Mutating a minibinder against Holliday junction resolvase

The binder covers an exposed β-sheet edge on Holliday junction resolvase, along with the adjoining sheet face and nearby helices. Every effect on binding described here comes from a calculation on modelled structures, with nothing measured in the laboratory.

Target sequence: MNEYEFPNELEVDVERPAKEFAKKRGWFVVKLMRCDIDSMPDDLFHRRGVTMYIEFKRPGEQPSKKQRSRHRELRAHGIPVHVCDNLDTAYDLLA

Starting binder, 63 residues: MISEEELNKKLEEMIAKGASLEELVKEIAKNVPDGDMIVDIILDTEEDAMELIKKLHKALSKQ

The two are predicted to dock like this:
């Protein structure tokens, strides 16, 4: 049975496909998980002298005040931080 | 040459044995030239995670 019984929202999960794409493009990916703290799906990506931190969000979702504070701290230490809520942006960042 | 699975297992063992953030960073950075790996690390606190990220970025910037 190939009828769609589920909303297409499940296909907009950005983090998992982005990490697999990054791996195929030669990125080294470090995922830091604290599953019981603020659902922090933050990933560090590194390739050929380029390092960046990507905060993945659901489409249209904005970072919380706490997340923005963490991003500010990371940027102050010279770490590029991107907030990404769609696959096209993720692919552009990781191409 | 260490595989993705072997690296993740080694990092988990190091954490269980009380390895410092510096020791974890060195092990991760040692394997970065191979690329195309996903490393999953579970740390006790957000502060440790932030410190690991900062230390790793510094280490990778010196390569």
């Amino acid at each position: 049975m190939n009828e769609y019984e589920f909303p297409n929202e499940l296909e907009v999960d950005v983090e998992r496909p982005a990490k697999e794409f990054a791996k195929k493009r030669g990125w080294f990916v470090v995922k830091l998980m604290r599953c019981d703290i603020d659902s922090m799906p933050d990933d560090l990506f590194h390739r050929r002298g380029v390092t960046m931190y990507i905060e993945f969000k659901r489409p249209g979702e904005q970072p919380s005040k706490k997340q923005r504070s963490r991003h500010r701290e990371l940027r102050a230490h010279g770490i590029p931080v991107h907030v990404c809520d769609n696959l096209d942006t993720a692919y552009d960042l990781l191409a | 040459m260490i595989s993705e699975e072997e690296l993740n297992k080694k990092l988990e063992e190091m954490i269980a044995k009380g390895a410092s953030l510096e020791e974890l960073v060195k092990e991760i950075a040692k394997n970065v030239p191979d690329g195309d790996m996903i490393v999953d690390i579970i740390l006790d606190t957000e502060e440790d995670a932030m410190e690991l990220i900062k230390k790793l970025h510094k280490a990778l910037s010196k390569q």

Each round mutates the working design, meaning the best binder so far, and is judged against it. All mutations are in the binder.

Q: Round 1 makes p.Asp44Glu, in a loop with no lasting contact with the target. What does a longer acidic side chain do?

A: Predicted binding is essentially unchanged, and the mutation is not kept. Binder Leu43 gains a backbone hydrogen bond to target Met33, but the glutamate finds no steady partner, which may be why its length matters little.

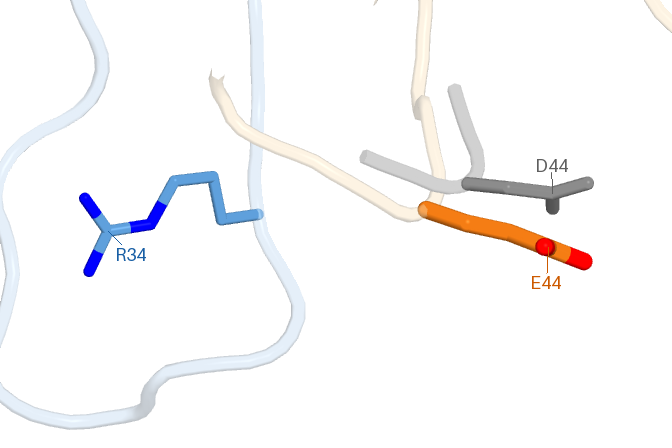
Binder p.Asp44Glu near target Arg34, with the old side chain gray, the new one orange and the target blue. In every panel, a dashed line is a polar contact in that particular model; the discussion ignores those that don't recur across predictions.

Q: Binder His57, in the third helix, rests against target Thr51 and Ile79. How does p.His57Leu fare in round 2?

A: The variant is predicted to bind far worse and is dropped. It cannot be placed reliably on the target, so its contacts are unknown. Possibly a branched aliphatic side chain cannot replace a flat ring here.

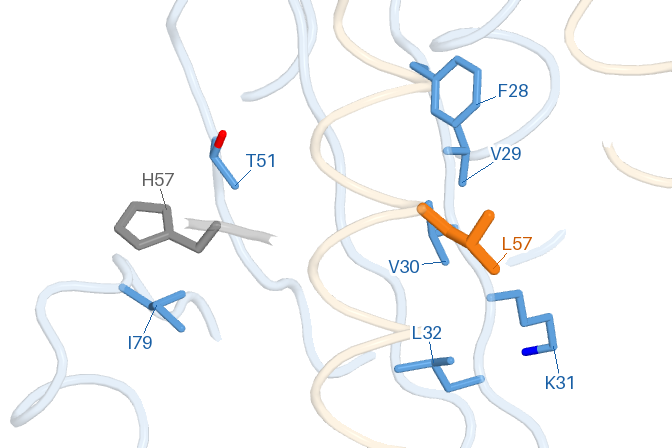
p.His57Leu overlaid on the earlier pose, with target residues including Thr51 and Ile79.

Q: Round 3 tries p.Val39Asn + p.Leu56Met. Val39, on the binder's strand, touches target Phe28 and Val30 and pairs its backbone with Val29 and Lys31. Binder Leu56 meets target Val30 and Leu44. What follows?

A: Predicted binding is sharply reduced, and neither mutation stays. No dependable complex emerges. A polar amide may suit this nonpolar patch poorly, though the methionine could also be responsible.

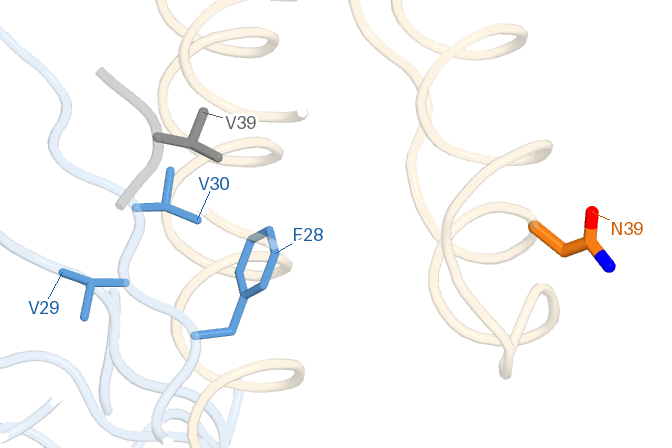
p.Val39Asn superimposed on the earlier pose, beside target Phe28, Val29 and Val30.

Q: Round 4 makes p.Glu46Tyr. Binder Glu46 lies against target Met40 and forms salt bridges with Lys66 and Arg70. What is the effect?

A: This design is predicted to bind much worse and is set aside. Its placement is uncertain, but neutral tyrosine cannot form salt bridges, a plausible cost beside basic residues.

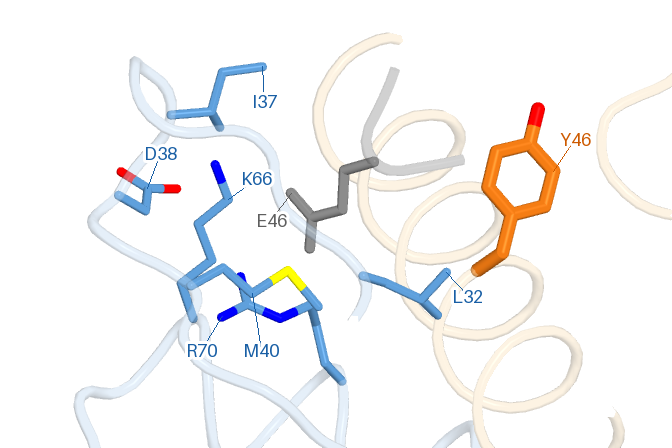
p.Glu46Tyr overlaid on the earlier pose, with target residues including Met40, Lys66 and Arg70.

Q: Round 5 changes only the binder valine beside target Phe28 and Val30. What does p.Val39Tyr do?

A: It greatly reduces predicted binding, so valine stays. No trustworthy arrangement is available to inspect, but the large ring may crowd the paired strands.

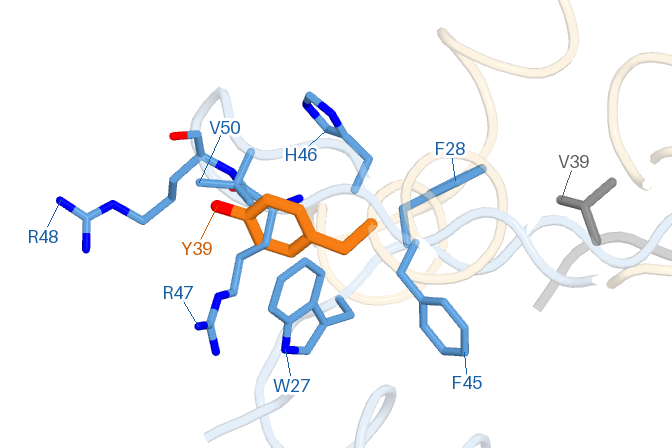
p.Val39Tyr placed on the earlier pose, with target residues including Trp27, Phe28 and His46.

Q: Round 6 combines p.Lys54Ile + p.Ser61Met. Binder Lys54 touches target His77 and forms a salt bridge with Glu73, while binder Ser61 has no regular partner. How does the pair fare?

A: Predicted binding is improved, and this becomes the working design. Ile54 keeps the contact with target His77, and Met61 reaches target Gly49. Added nonpolar contact may outweigh the lost salt bridge, but contacts also shift elsewhere, and neither mutation can be credited alone.

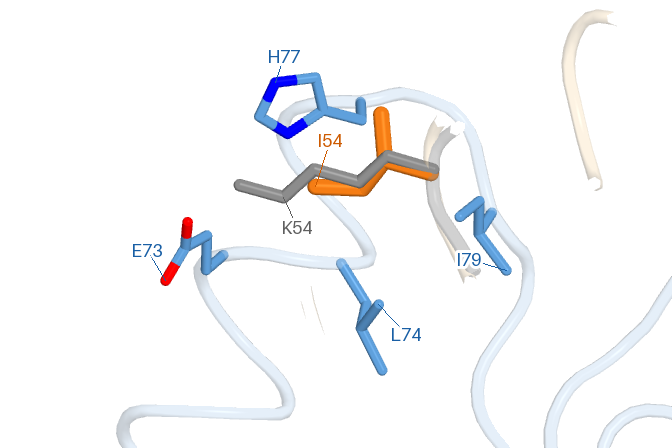
p.Lys54Ile with target Glu73, Leu74, His77 and Ile79.

Q: On the binder's strand, Asp40 touches target Lys31 and Met33, and Ile42 touches target Met33 and Cys35. What comes of p.Asp40Thr + p.Ile42Glu in round 7?

A: The variant is predicted to bind better, and both mutations carry forward. They keep the same neighbours, while binder Glu46 settles against target Arg70. Threonine's preference for strands might help, but the contacts offer no clear explanation.

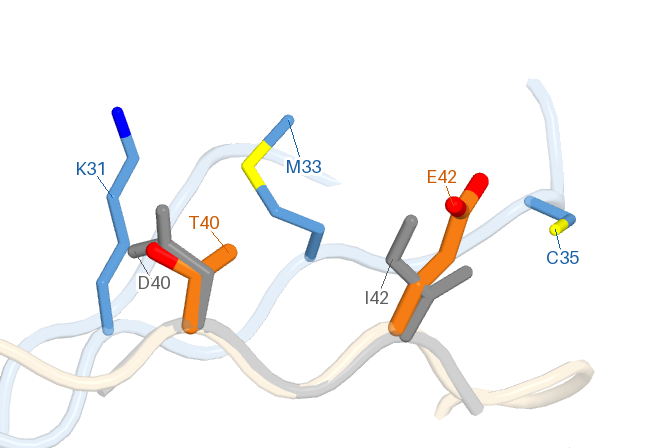
p.Asp40Thr + p.Ile42Glu with target Lys31, Met33 and Cys35.

Q: Binder Val32, in the second helix, leans on target Phe28. What does p.Val32Ser do in round 8?

A: Predicted binding stays about level, so valine remains. Serine still touches target Phe28, binder Leu7 joins it there, and binder Asp36 pairs its backbone with target Trp27 while losing other contacts. Gains and losses may cancel.

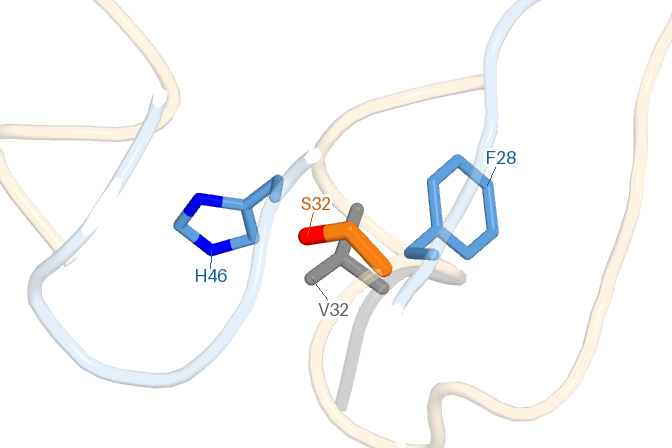
p.Val32Ser with target Phe28 and His46.

Q: Round 9 makes p.Val32Ala at the same contact with target Phe28. How does alanine compare?

A: It improves predicted binding and enters the working design. Contacts shift much as with serine, and binder Asp36 also hydrogen-bonds to the backbone of target Gly26. A small side chain may allow a closer fit, with nonpolar alanine suiting the aromatic neighbour better than serine.

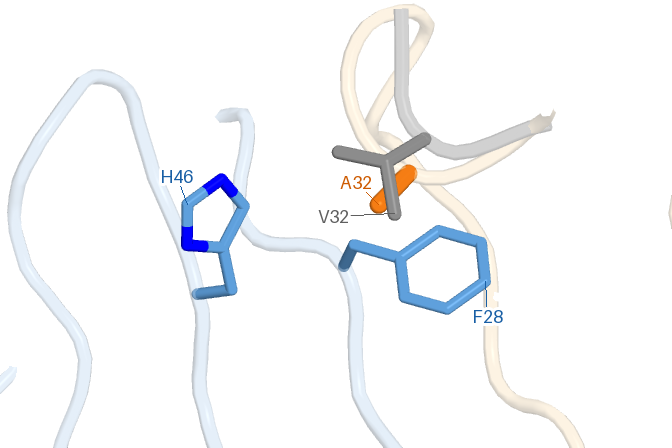
p.Val32Ala with target Phe28 and His46.

Q: Round 10 tries p.Val39Thr + p.Ala49Phe. Binder Val39 sits against target Phe28 and Val30, and binder Ala49 only grazes target Met40. What happens?

A: The pair is predicted to bind worse and is discarded. Thr39 retains valine's contacts, and Phe49 reaches target Leu32, Arg34, Asp42 and Arg70, but binder Glu46 loses its salt bridge to target Lys66. A hydroxyl in a nonpolar patch or crowding by the ring could be the cost.

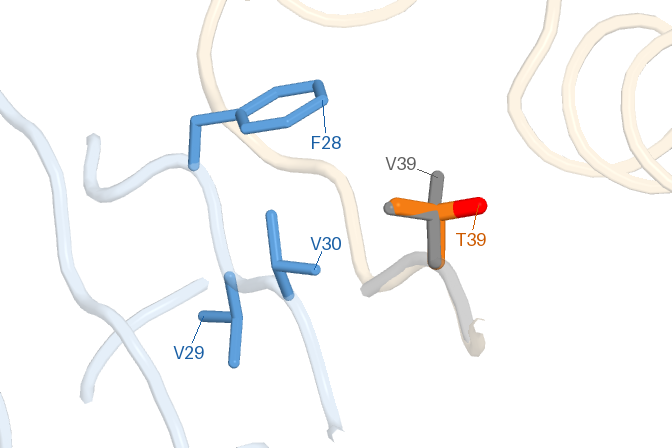
p.Val39Thr with target Phe28, Val29 and Val30.

Q: Round 11 makes p.Ala49Trp + p.His57Phe, replacing the alanine near target Met40 and the histidine on target Thr51 and Ile79. What is the result?

A: There is no appreciable change in predicted binding, and neither is adopted. Trp49 meets target Leu32, Met33 and Arg34 and hydrogen-bonds to the Met33 backbone. Phe57 adds target Gly78 and Pro80 to histidine's contacts. The mutations may offset each other, or the extra contacts may be worth little.

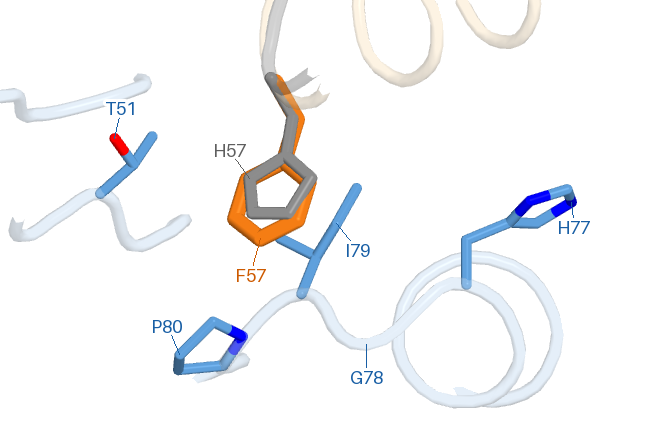
p.His57Phe with target Thr51, His77, Gly78, Ile79 and Pro80.

Q: Binder Glu4 forms a salt bridge with target Lys23. Binder Met37 touches target Phe28 and pairs its backbone with Trp27 and Val29. How does p.Glu4Asp + p.Met37Val fare in round 12?

A: Predicted binding is greatly reduced, and both are rejected. The salt bridge and the Phe28 contact survive, but Val37 lacks the bond to target Trp27, and binder Glu46 comes near the like-charged target Asp38. These shifts may contribute, though neither mutation is tested alone.

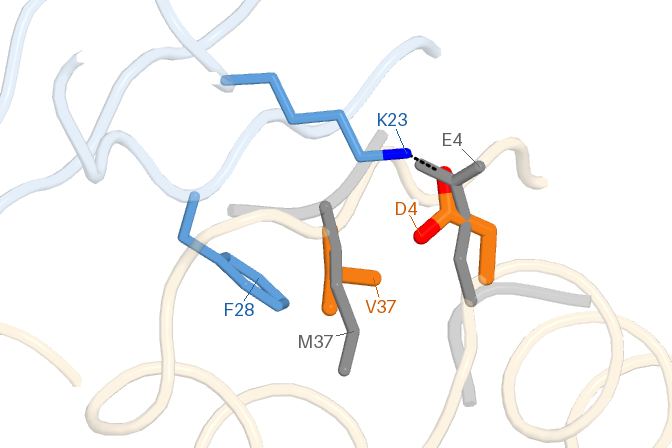
p.Glu4Asp + p.Met37Val with target Lys23 and Phe28.

Q: Round 13 brings p.Asp36Pro + p.Ile53Arg. Binder Asp36 hydrogen-bonds to the backbones of target Gly26 and Trp27, and binder Ile53 contacts target Leu32, Tyr53 and Leu74. What follows?

A: The variant is predicted to bind better and becomes the working design. Pro36 rests on target Lys23 and Gly26. Arg53 keeps isoleucine's neighbours and adds a salt bridge to target Asp42 and a hydrogen bond to target Tyr53, despite approaching the target's positive Arg34 and Arg70. The new charge pair, a stiffer loop or both may explain the gain.

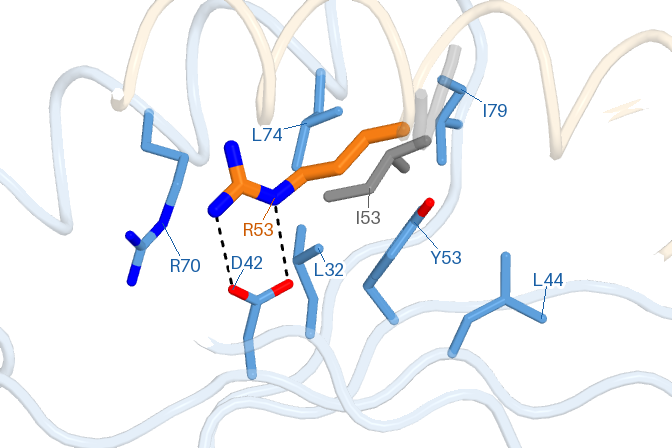
p.Ile53Arg with target residues including Leu32, Asp42, Tyr53 and Arg70.

Q: Round 14 makes p.His57Tyr, where the binder meets target Thr51 and Ile79. What does this ring do?

A: Predicted binding is improved, and tyrosine is kept. It holds both contacts and extends to target Pro80. A broad ring appears to suit this surface, consistent with leucine's poor showing and the tolerance of phenylalanine in a paired change.

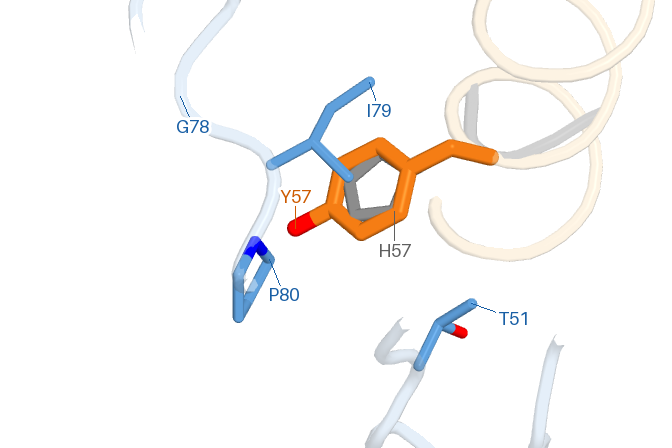
p.His57Tyr with target Thr51, Gly78, Ile79 and Pro80.

Q: Binder Gly35 just brushes target Phe28, and binder Leu52 lies against target Leu32. What comes of p.Gly35Ile + p.Leu52Asn in round 15?

A: This design is predicted to bind far worse and is abandoned. Ile35 adds little contact, and Asn52 has no stable partner. Losing the contact between leucines is a likely cost, although replacing a flexible loop glycine could also matter.

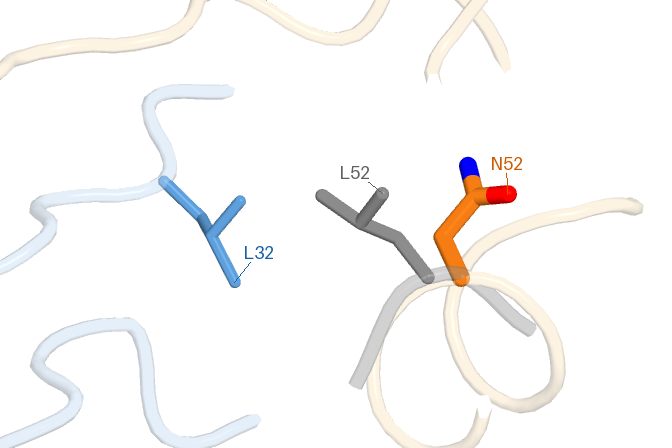
p.Leu52Asn with target Leu32.

Q: Round 16 makes p.Asn31Gly, at a binder helix position that scarcely reaches target Phe28. What is the effect?

A: Predicted binding is much the same, so asparagine stays. Glycine is equally peripheral, which probably explains the indifference, even though binder Val39 loses contact with target Val30.

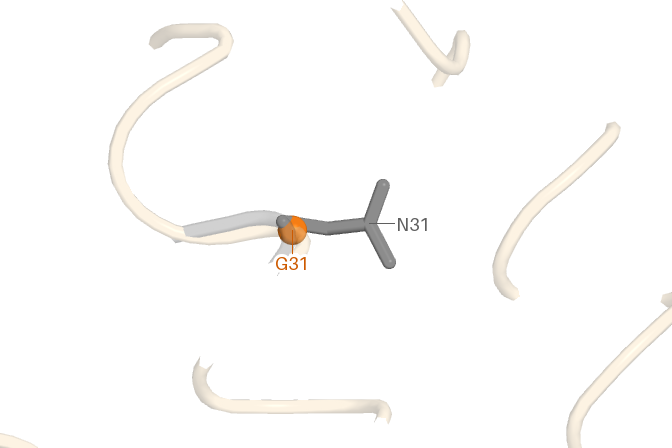
p.Asn31Gly, with no target residue near enough to draw.

The best design overall comes from round 14 and is predicted to bind far better than the start. It carries p.Val32Ala + p.Asp36Pro + p.Asp40Thr + p.Ile42Glu + p.Ile53Arg + p.Lys54Ile + p.His57Tyr + p.Ser61Met.

Final sequence: MISEEELNKKLEEMIAKGASLEELVKEIAKNAPDGPMIVTIELDTEEDAMELRIKLYKALMKQ

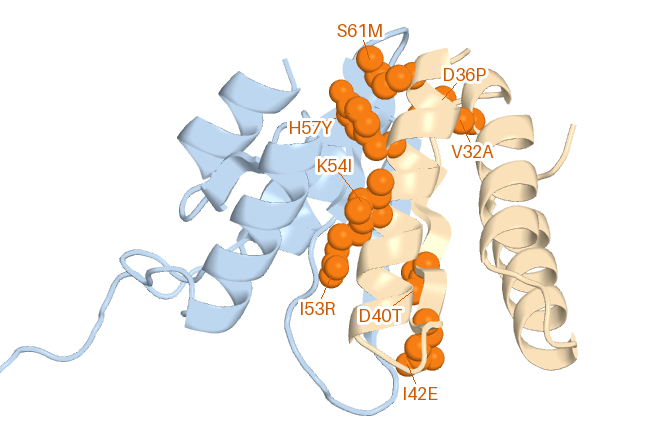
The final complex, with the target pale blue, the binder pale orange and side chains that differ from the start as orange spheres.

The predictions favor a binder strand whose residues 37, 39, 41 and 43 pair with the backbone of target Val29, Lys31 and Met33. Around it, they favor nonpolar cover for target Phe28, Val30, Leu32 and Leu44, supplied by binder Met37, Val39, Leu52, Leu56 and a small Ala32.

Along the binder's third helix, they favor glutamate at 46 facing the target's basic residues, and an aromatic ring at 57, preferably tyrosine, against target Thr51, Ile79 and Pro80. Binder Arg53, reaching target Asp42, is supported only as part of a paired change, as are binder Pro36, Thr40, Glu42, Ile54 and Met61.

The predictions argue against tyrosine at binder positions 39 and 46 and leucine at 57. Less certainly, they discourage polar residues at 39 and 52, and shortening residues 4 and 37 together. Designs with large rings at 49 add contacts without improving predicted binding, so added contact alone is a poor guide.